The target was a bacterial DUF1330 domain-containing protein.

Target sequence: MLNLLRFAPGGRSSYEEYSRRAAPFLKKYGAELLYAGDGYTPLVAEDDRGWDAVLLVRYPDRKAFSDMVADPEYQKITRLRSEALSEAVLQPTRPWGSRRDA

Starting minibinder sequence: MSKKERKKIVKKFKKELVRRAKKRLLKELPQYKKEIEEDEEFLDLLLRLAEARGENLDDYLKENPNASKKEIQKRLNEGVPEAFMYLSAWLVMD

The predicted pose of the binder on its target:
Amino acid sequence: MLNLLRFAPGGRSSYEEYSRRAAPFLKKYGAELLYAGDGYTPLVAEDDRGWDAVLLVRYPDRKAFSDMVADPEYQKITRLRSEALSEAVLQPTRPWGSRRDA
Amino acid sequence: MSKKERKKIVKKFKKELVRRAKKRLLKELPQYKKEIEEDEEFLDLLLRLAEARGENLDDYLKENPNASKKEIQKRLNEGVPEAFMYLSAWLVMD
Repeated sequence: MLNLLRFAPGGRSSYEEYSRRAAPFLKKYGAELLYAGDGYTPLVAEDDRGWDAVLLVRYPDRKAFSDMVADPEYQKITRLRSEALSEAVLQPTRPWGSRRDA
Repeated sequence: MSKKERKKIVKKFKKELVRRAKKRLLKELPQYKKEIEEDEEFLDLLLRLAEARGENLDDYLKENPNASKKEIQKRLNEGVPEAFMYLSAWLVMD
């Protein structure tokens, strides 16, 4: 799951707090933070497409994702995430070479 | 606010969250209409998301018996986009 983030005013500290509180839930459901980093001014972009942060989270399967997001205790902290962000993209992805045969 | 009144508010909130999230999914992801309407695992997730937010609203109302209608509506307006985001991600995951 790819995350592209733009912070609301003062939102970086709120997102850092969310991230700290979310880490036990990632561990509980077997999710893994593969990458987290600040976004800089984009070198090639046609519009104002810069992002303040980029994160990549891997879930072992669809059930792990659903169990985490449906956890009432996780739901208590999602406001920290939503209030931290002026804009966000949550993009499902699949690694090259990992596709399931259909 | 009485316990009976609180439970009624929470029940209505959960039903409206389910209704609005499902309506948005059918509008924006019509290719998944069969799953949205019939897939038992999808429907379970939708109901579990609504239940979790309902529990959190119930806890809030216990601690804030004079809570405004505006706060309840704000929670609904936040919950629908989040449920949509999680459910749409679930539908497209392999």

All structures and binding effects described here were computed, and none was measured experimentally.

## Variant 1: A52S and Y86M

Together, A52S and Y86M were predicted to leave binding about the same. In binder helix 3, S52 added a hydrogen bond to the backbone of target A70, while in helix 4, M86 kept the tyrosine's contact with target V69 but lost F65. Gain and loss may have cancelled, and the starting design remained the template.

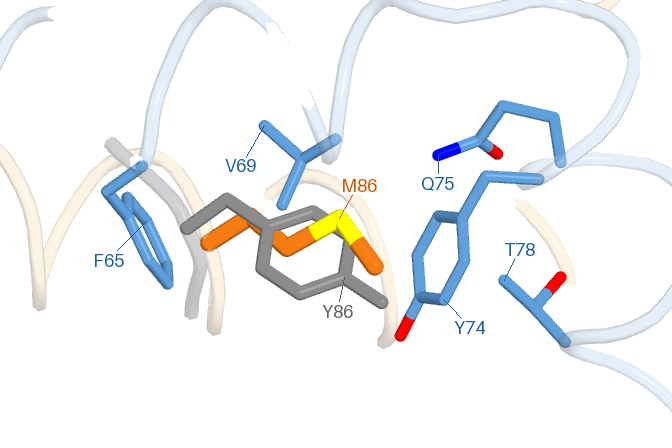
Y86M beside target F65 and V69, with the old side chain gray, the new one orange and target residues blue. Only one of the repeated predictions is pictured each time, with dashes for its possible hydrogen bonds; some don't hold up in repeat predictions, and the text doesn't count them.

## Variant 2: N56V and V92Q

N56V with V92Q was predicted to strengthen binding greatly. In helix 3, N56 had only grazed the target, whereas valine, small and nonpolar, packed against target Q75 and K76. Binder E41 and D59 also gained salt bridges to target R62 and K76, respectively. Position 92 touched target P92 before and after, so V56 seemed the likelier contributor, though neither substitution was tested alone. Both entered the template.

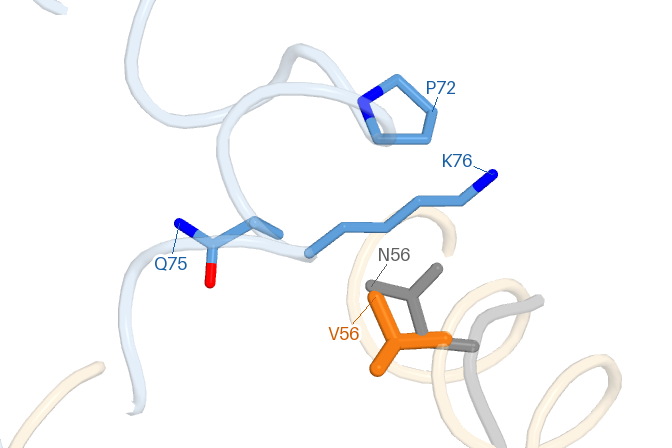
N56V beside target P72, Q75 and K76.

## Variant 3: V56Y and Q92Y

The substitutions V56Y and Q92Y were predicted to weaken binding sharply. Y92 still met target P92, but Y56 left target Q75 and K76 for R79, and binder D59 lost its salt bridge. A new hydrogen bond to target R79 apparently could not compensate, perhaps because the ring was too large for valine's place.

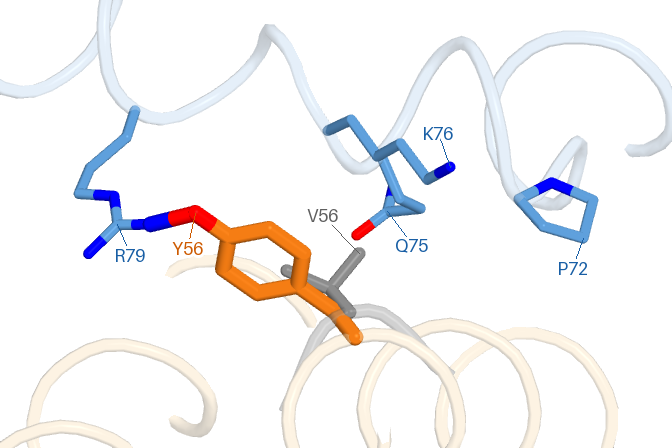
V56Y with target Q75, K76 and R79.

## Variant 4: E41M and A89W

Predicted binding weakened with E41M and A89W. Uncharged M41 lost the salt bridge to target R62, while W89 in helix 4 reached beyond target F65 to M1, Y59 and P92. The lost charge pair may have outweighed this wider packing, or the tryptophan may have crowded the interface.

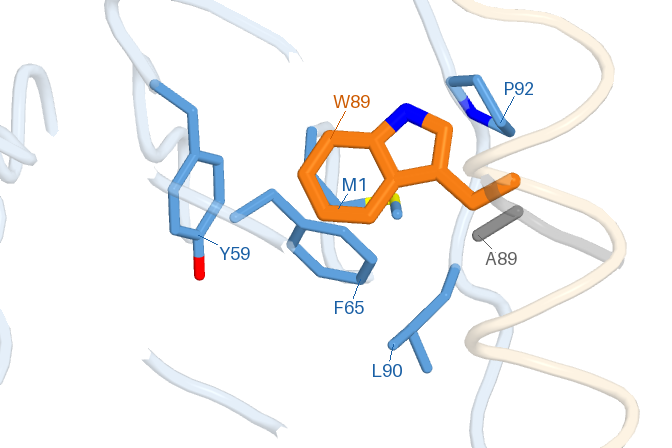
A89W among target M1, Y59, F65 and P92.

## Variant 5: V56E and M93Q

Combining V56E with M93Q was predicted to weaken binding severely. In the template, V56 had rested on target Q75 and K76, and loop residue M93 on target M1, R62 and F65. The variant could not be placed reliably on the target, so its contacts were unknown. Making both nonpolar side chains polar plausibly undermined their packing.

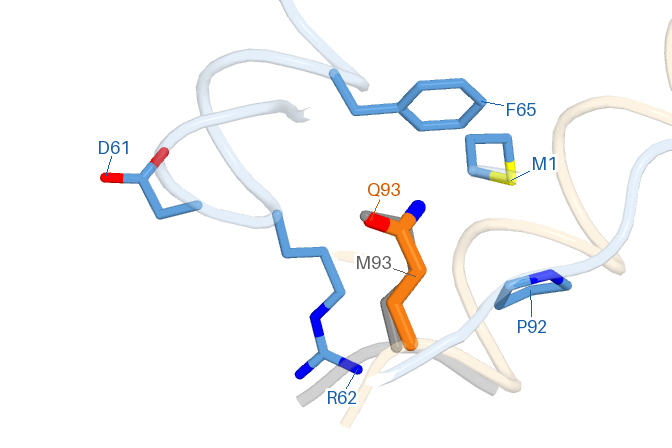
M93Q near target M1, R62 and F65.

## Variant 6: R48K and Y86W

R48K and Y86W made little difference to predicted binding. Lysine retained the positive charge but lost arginine's salt bridge to target D67, while the larger W86 extended from target V69 to Q75 and T78. These effects may have offset each other, and the template was kept.

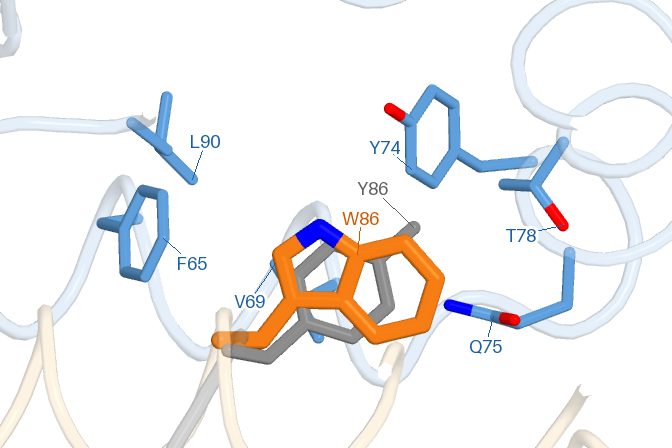
Y86W with target V69, Q75 and T78.

## Variant 7: E41D and D59P

E41D paired with D59P was predicted to weaken binding. These helix 3 positions lost their respective salt bridges to target R62 and K76. Aspartate was probably too short to reach as glutamate had, and proline both removed a charge and risked distorting the helix.

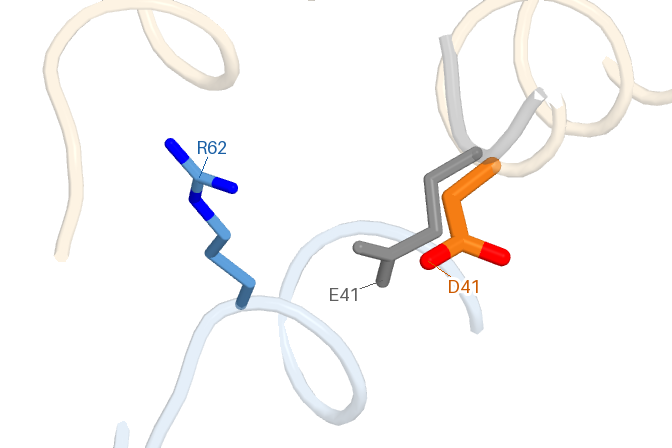
E41D near target R62.

## Variant 8: L45K and D94E

With L45K and D94E, predicted binding became far weaker. The contacts did not readily explain this: K45 stayed against target S66 and added a salt bridge to D67, while binder E94 preserved the bridge to target R94. Binder R53 did lose a hydrogen bond to target T78, and partly burying lysine's charge may have been costly.

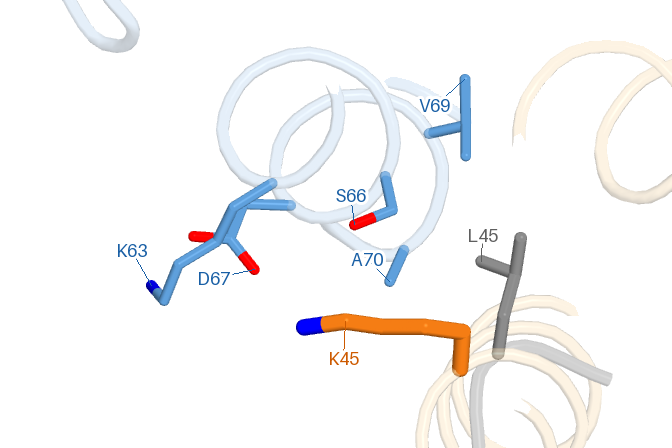
L45K beside target S66, D67 and V69.

## Variant 9: V56F and D94Q

V56F and D94Q were predicted to weaken binding greatly. F56 touched target Q75 but no longer K76, and neutral Q94 at the binder's C-terminus gave up the salt bridge to target R94. Binder E41 also lost its bridge. As with tyrosine, an aromatic ring at position 56 may have disturbed the wider fit.

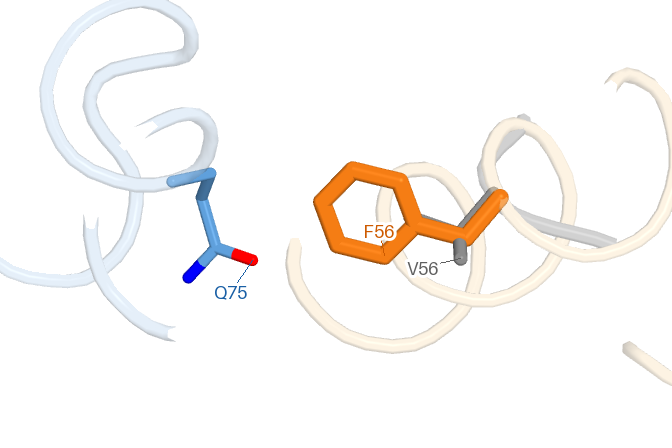
V56F near target Q75, with the old binder laid onto the new pose.

## Variant 10: M85L and Y86T

The helix 4 substitutions M85L and Y86T weakened predicted binding. Leucine only brushed target L90, where methionine had packed, while T86 kept target V69 and picked up F65. Methionine's longer, flexible reach may therefore have mattered, although threonine also tends to sit poorly in helices.

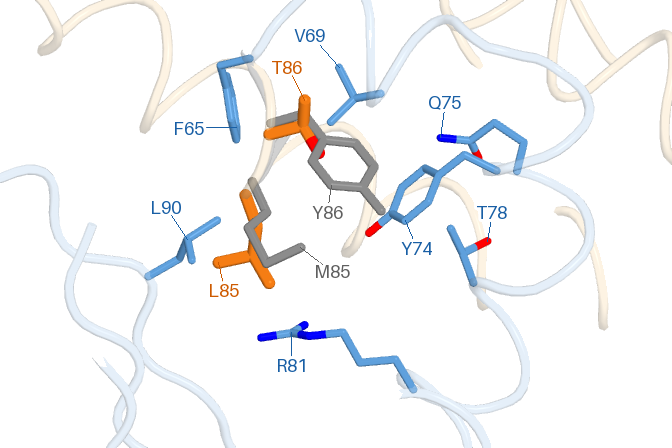
M85L and Y86T with target F65, V69 and L90.

## Variant 11: M85E and D94Y

Binding was predicted to weaken with M85E and D94Y. E85 largely withdrew from target L90, a poor partner for a charged group, and Y94 could not form the salt bridge to target R94. Either mismatch could have accounted for the result.

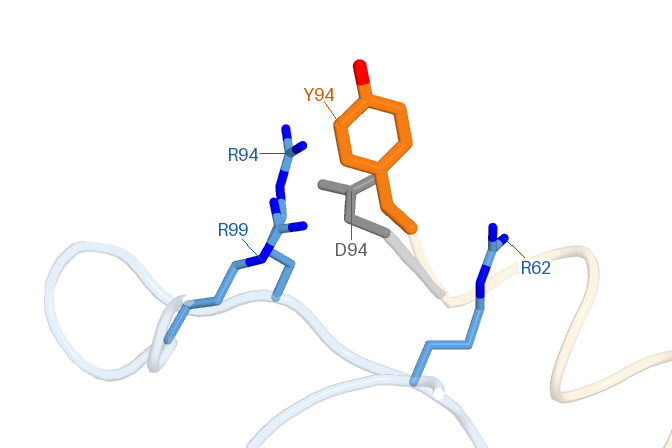
D94Y near target R62, R94 and R99.

## Variant 12: E41K and R48G

E41K with R48G was predicted to weaken binding. Reversing the charge at position 41 removed the pairing with target R62. Glycine, having no side chain, lost the bridge to target D67 and most contact with A70, and may also have loosened helix 3.

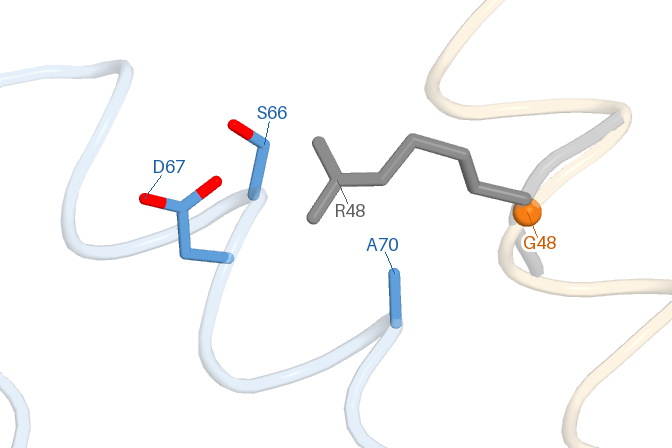
R48G beside target S66, D67 and A70.

## Variant 13: A52S and Y86M

Applied to the template carrying V56 and Q92, A52S and Y86M weakened predicted binding. S52 again bonded to the backbone of target A70, and M86 retained target V69. Elsewhere, binder R53 lost its hydrogen bond to target T78, and binder M93 left target M1. The cause was unclear, but the contrast with variant 1 suggested that the surrounding sequence mattered.

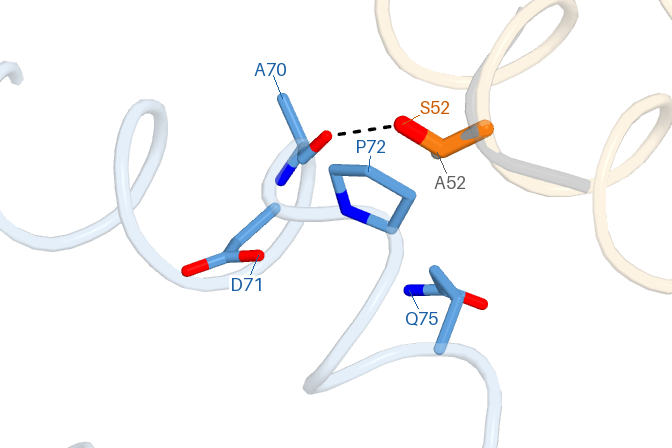
A52S with target A70, P72 and Q75.

## Variant 14: L45F and R53F

The helix 3 substitutions L45F and R53F were predicted to strengthen binding. Where leucine had met only target S66, F45 also covered V69 and A70, a nonpolar patch suited to a broad ring. F53 stayed against target Q75 but gave up arginine's hydrogen bonds to Q75 and T78. Broader packing probably outweighed that loss, although the substitutions were not separated. Both joined the template.

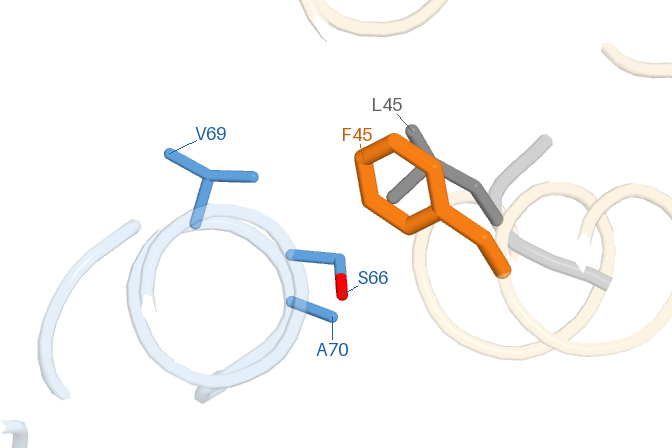
L45F against target S66, V69 and A70.

## Variant 15: V56I and M85R

Relative to the new template, V56I and M85R weakened predicted binding. Isoleucine preserved the packing against target Q75 and K76, although binder D59 lost its salt bridge. R85 no longer held target L90, consistent with that leucine needing a nonpolar partner.

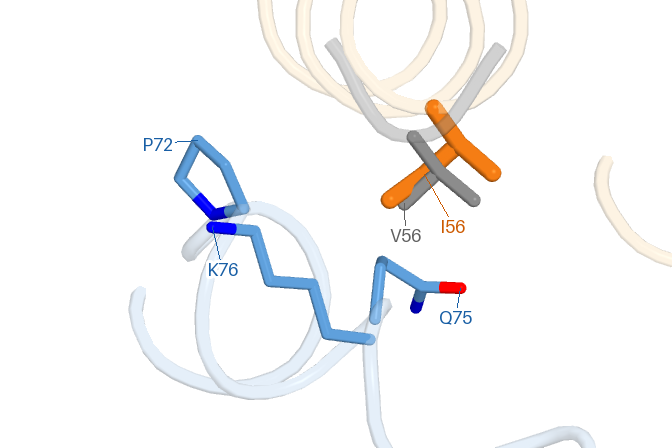
V56I beside target P72, Q75 and K76.

## Variant 16: F45E and D94N

F45E together with D94N was predicted to weaken binding. E45 exchanged the ring's packing across target S66, V69 and A70 for a hydrogen bond to S66. N94 lost the salt bridges that aspartate made in this template with target R94 and R100. Both losses could have contributed.

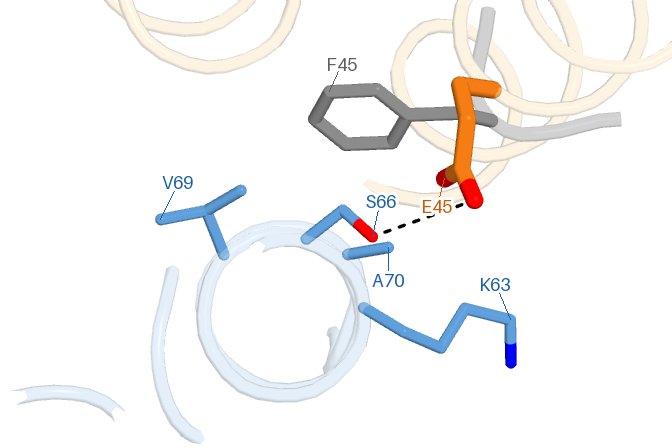
F45E near target S66, V69 and A70.

## Variant 17: A52S and D94N

Predicted binding held roughly steady with A52S and D94N, and the template stayed. N94 again lost the salt bridges, while S52 gained its hydrogen bond to the backbone of target A70. Either that bond compensated or the bridges mattered little here, which would point to F45E as the main liability in variant 16.

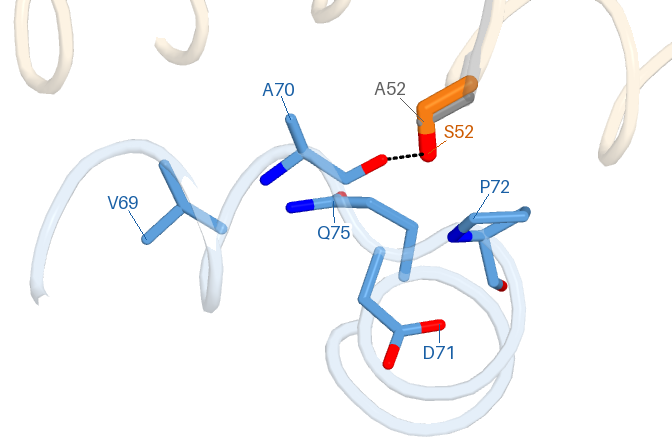
A52S among target V69, A70, P72 and Q75.

## Variant 18: F53M and Y86F

F53M and Y86F left predicted binding essentially unchanged and were not adopted. M53 lay against target Q75 as phenylalanine had, while F86 kept target V69 and traded F65 for L90. Both positions seemed to accept another sizeable nonpolar side chain.

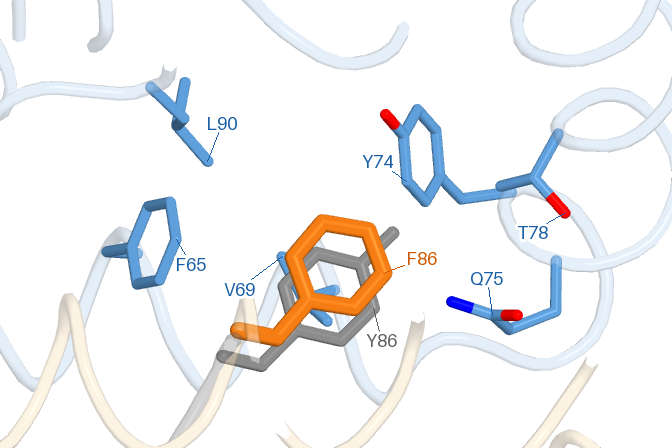
Y86F with target F65, V69 and L90.

## What the predictions favored

The best design was variant 14, which carried L45F, R53F, N56V and V92Q and was predicted to bind far more strongly than the start.

Final sequence: MSKKERKKIVKKFKKELVRRAKKRLLKELPQYKKEIEEDEEFLDFLLRLAEAFGEVLDDYLKENPNASKKEIQKRLNEGVPEAFMYLSAWLQMD

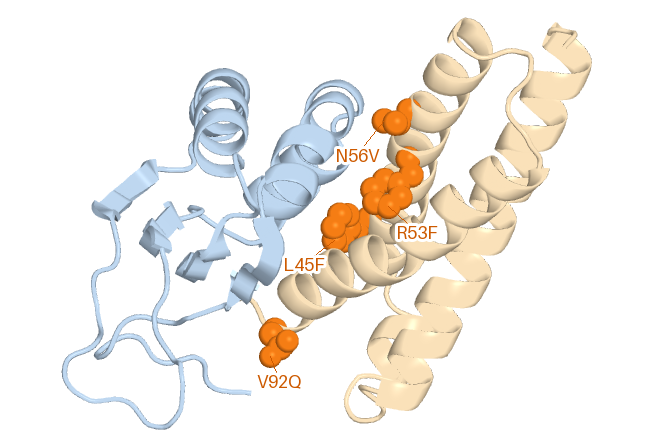
The final complex, with the target pale blue, the binder pale orange and side chains that differ from the start as orange spheres.

Along binder helix 3, the predictions favored nonpolar packing: phenylalanine at 45 over target S66, V69 and A70, phenylalanine or methionine at 53 against target Q75, and compact valine at 56 against target Q75 and K76. Around these, binder E41, R48 and D59 paired with target R62, D67 and K76, respectively. In helix 4 and the terminal loop, the favored residues were methionine at 85 for target L90, an aromatic ring at 86 for target V69, and methionine at 93 for target R62 and F65. Aspartate at 94 suited the nearby target arginines, although asparagine was tolerated alongside A52S.

Because substitutions always came in pairs, these preferences remained inferences. Within that limit, the predictions favored keeping E41 and M85, and avoiding a charge at 45, an aromatic or acidic residue at 56, and glycine or proline in place of the salt-bridging residues of helix 3.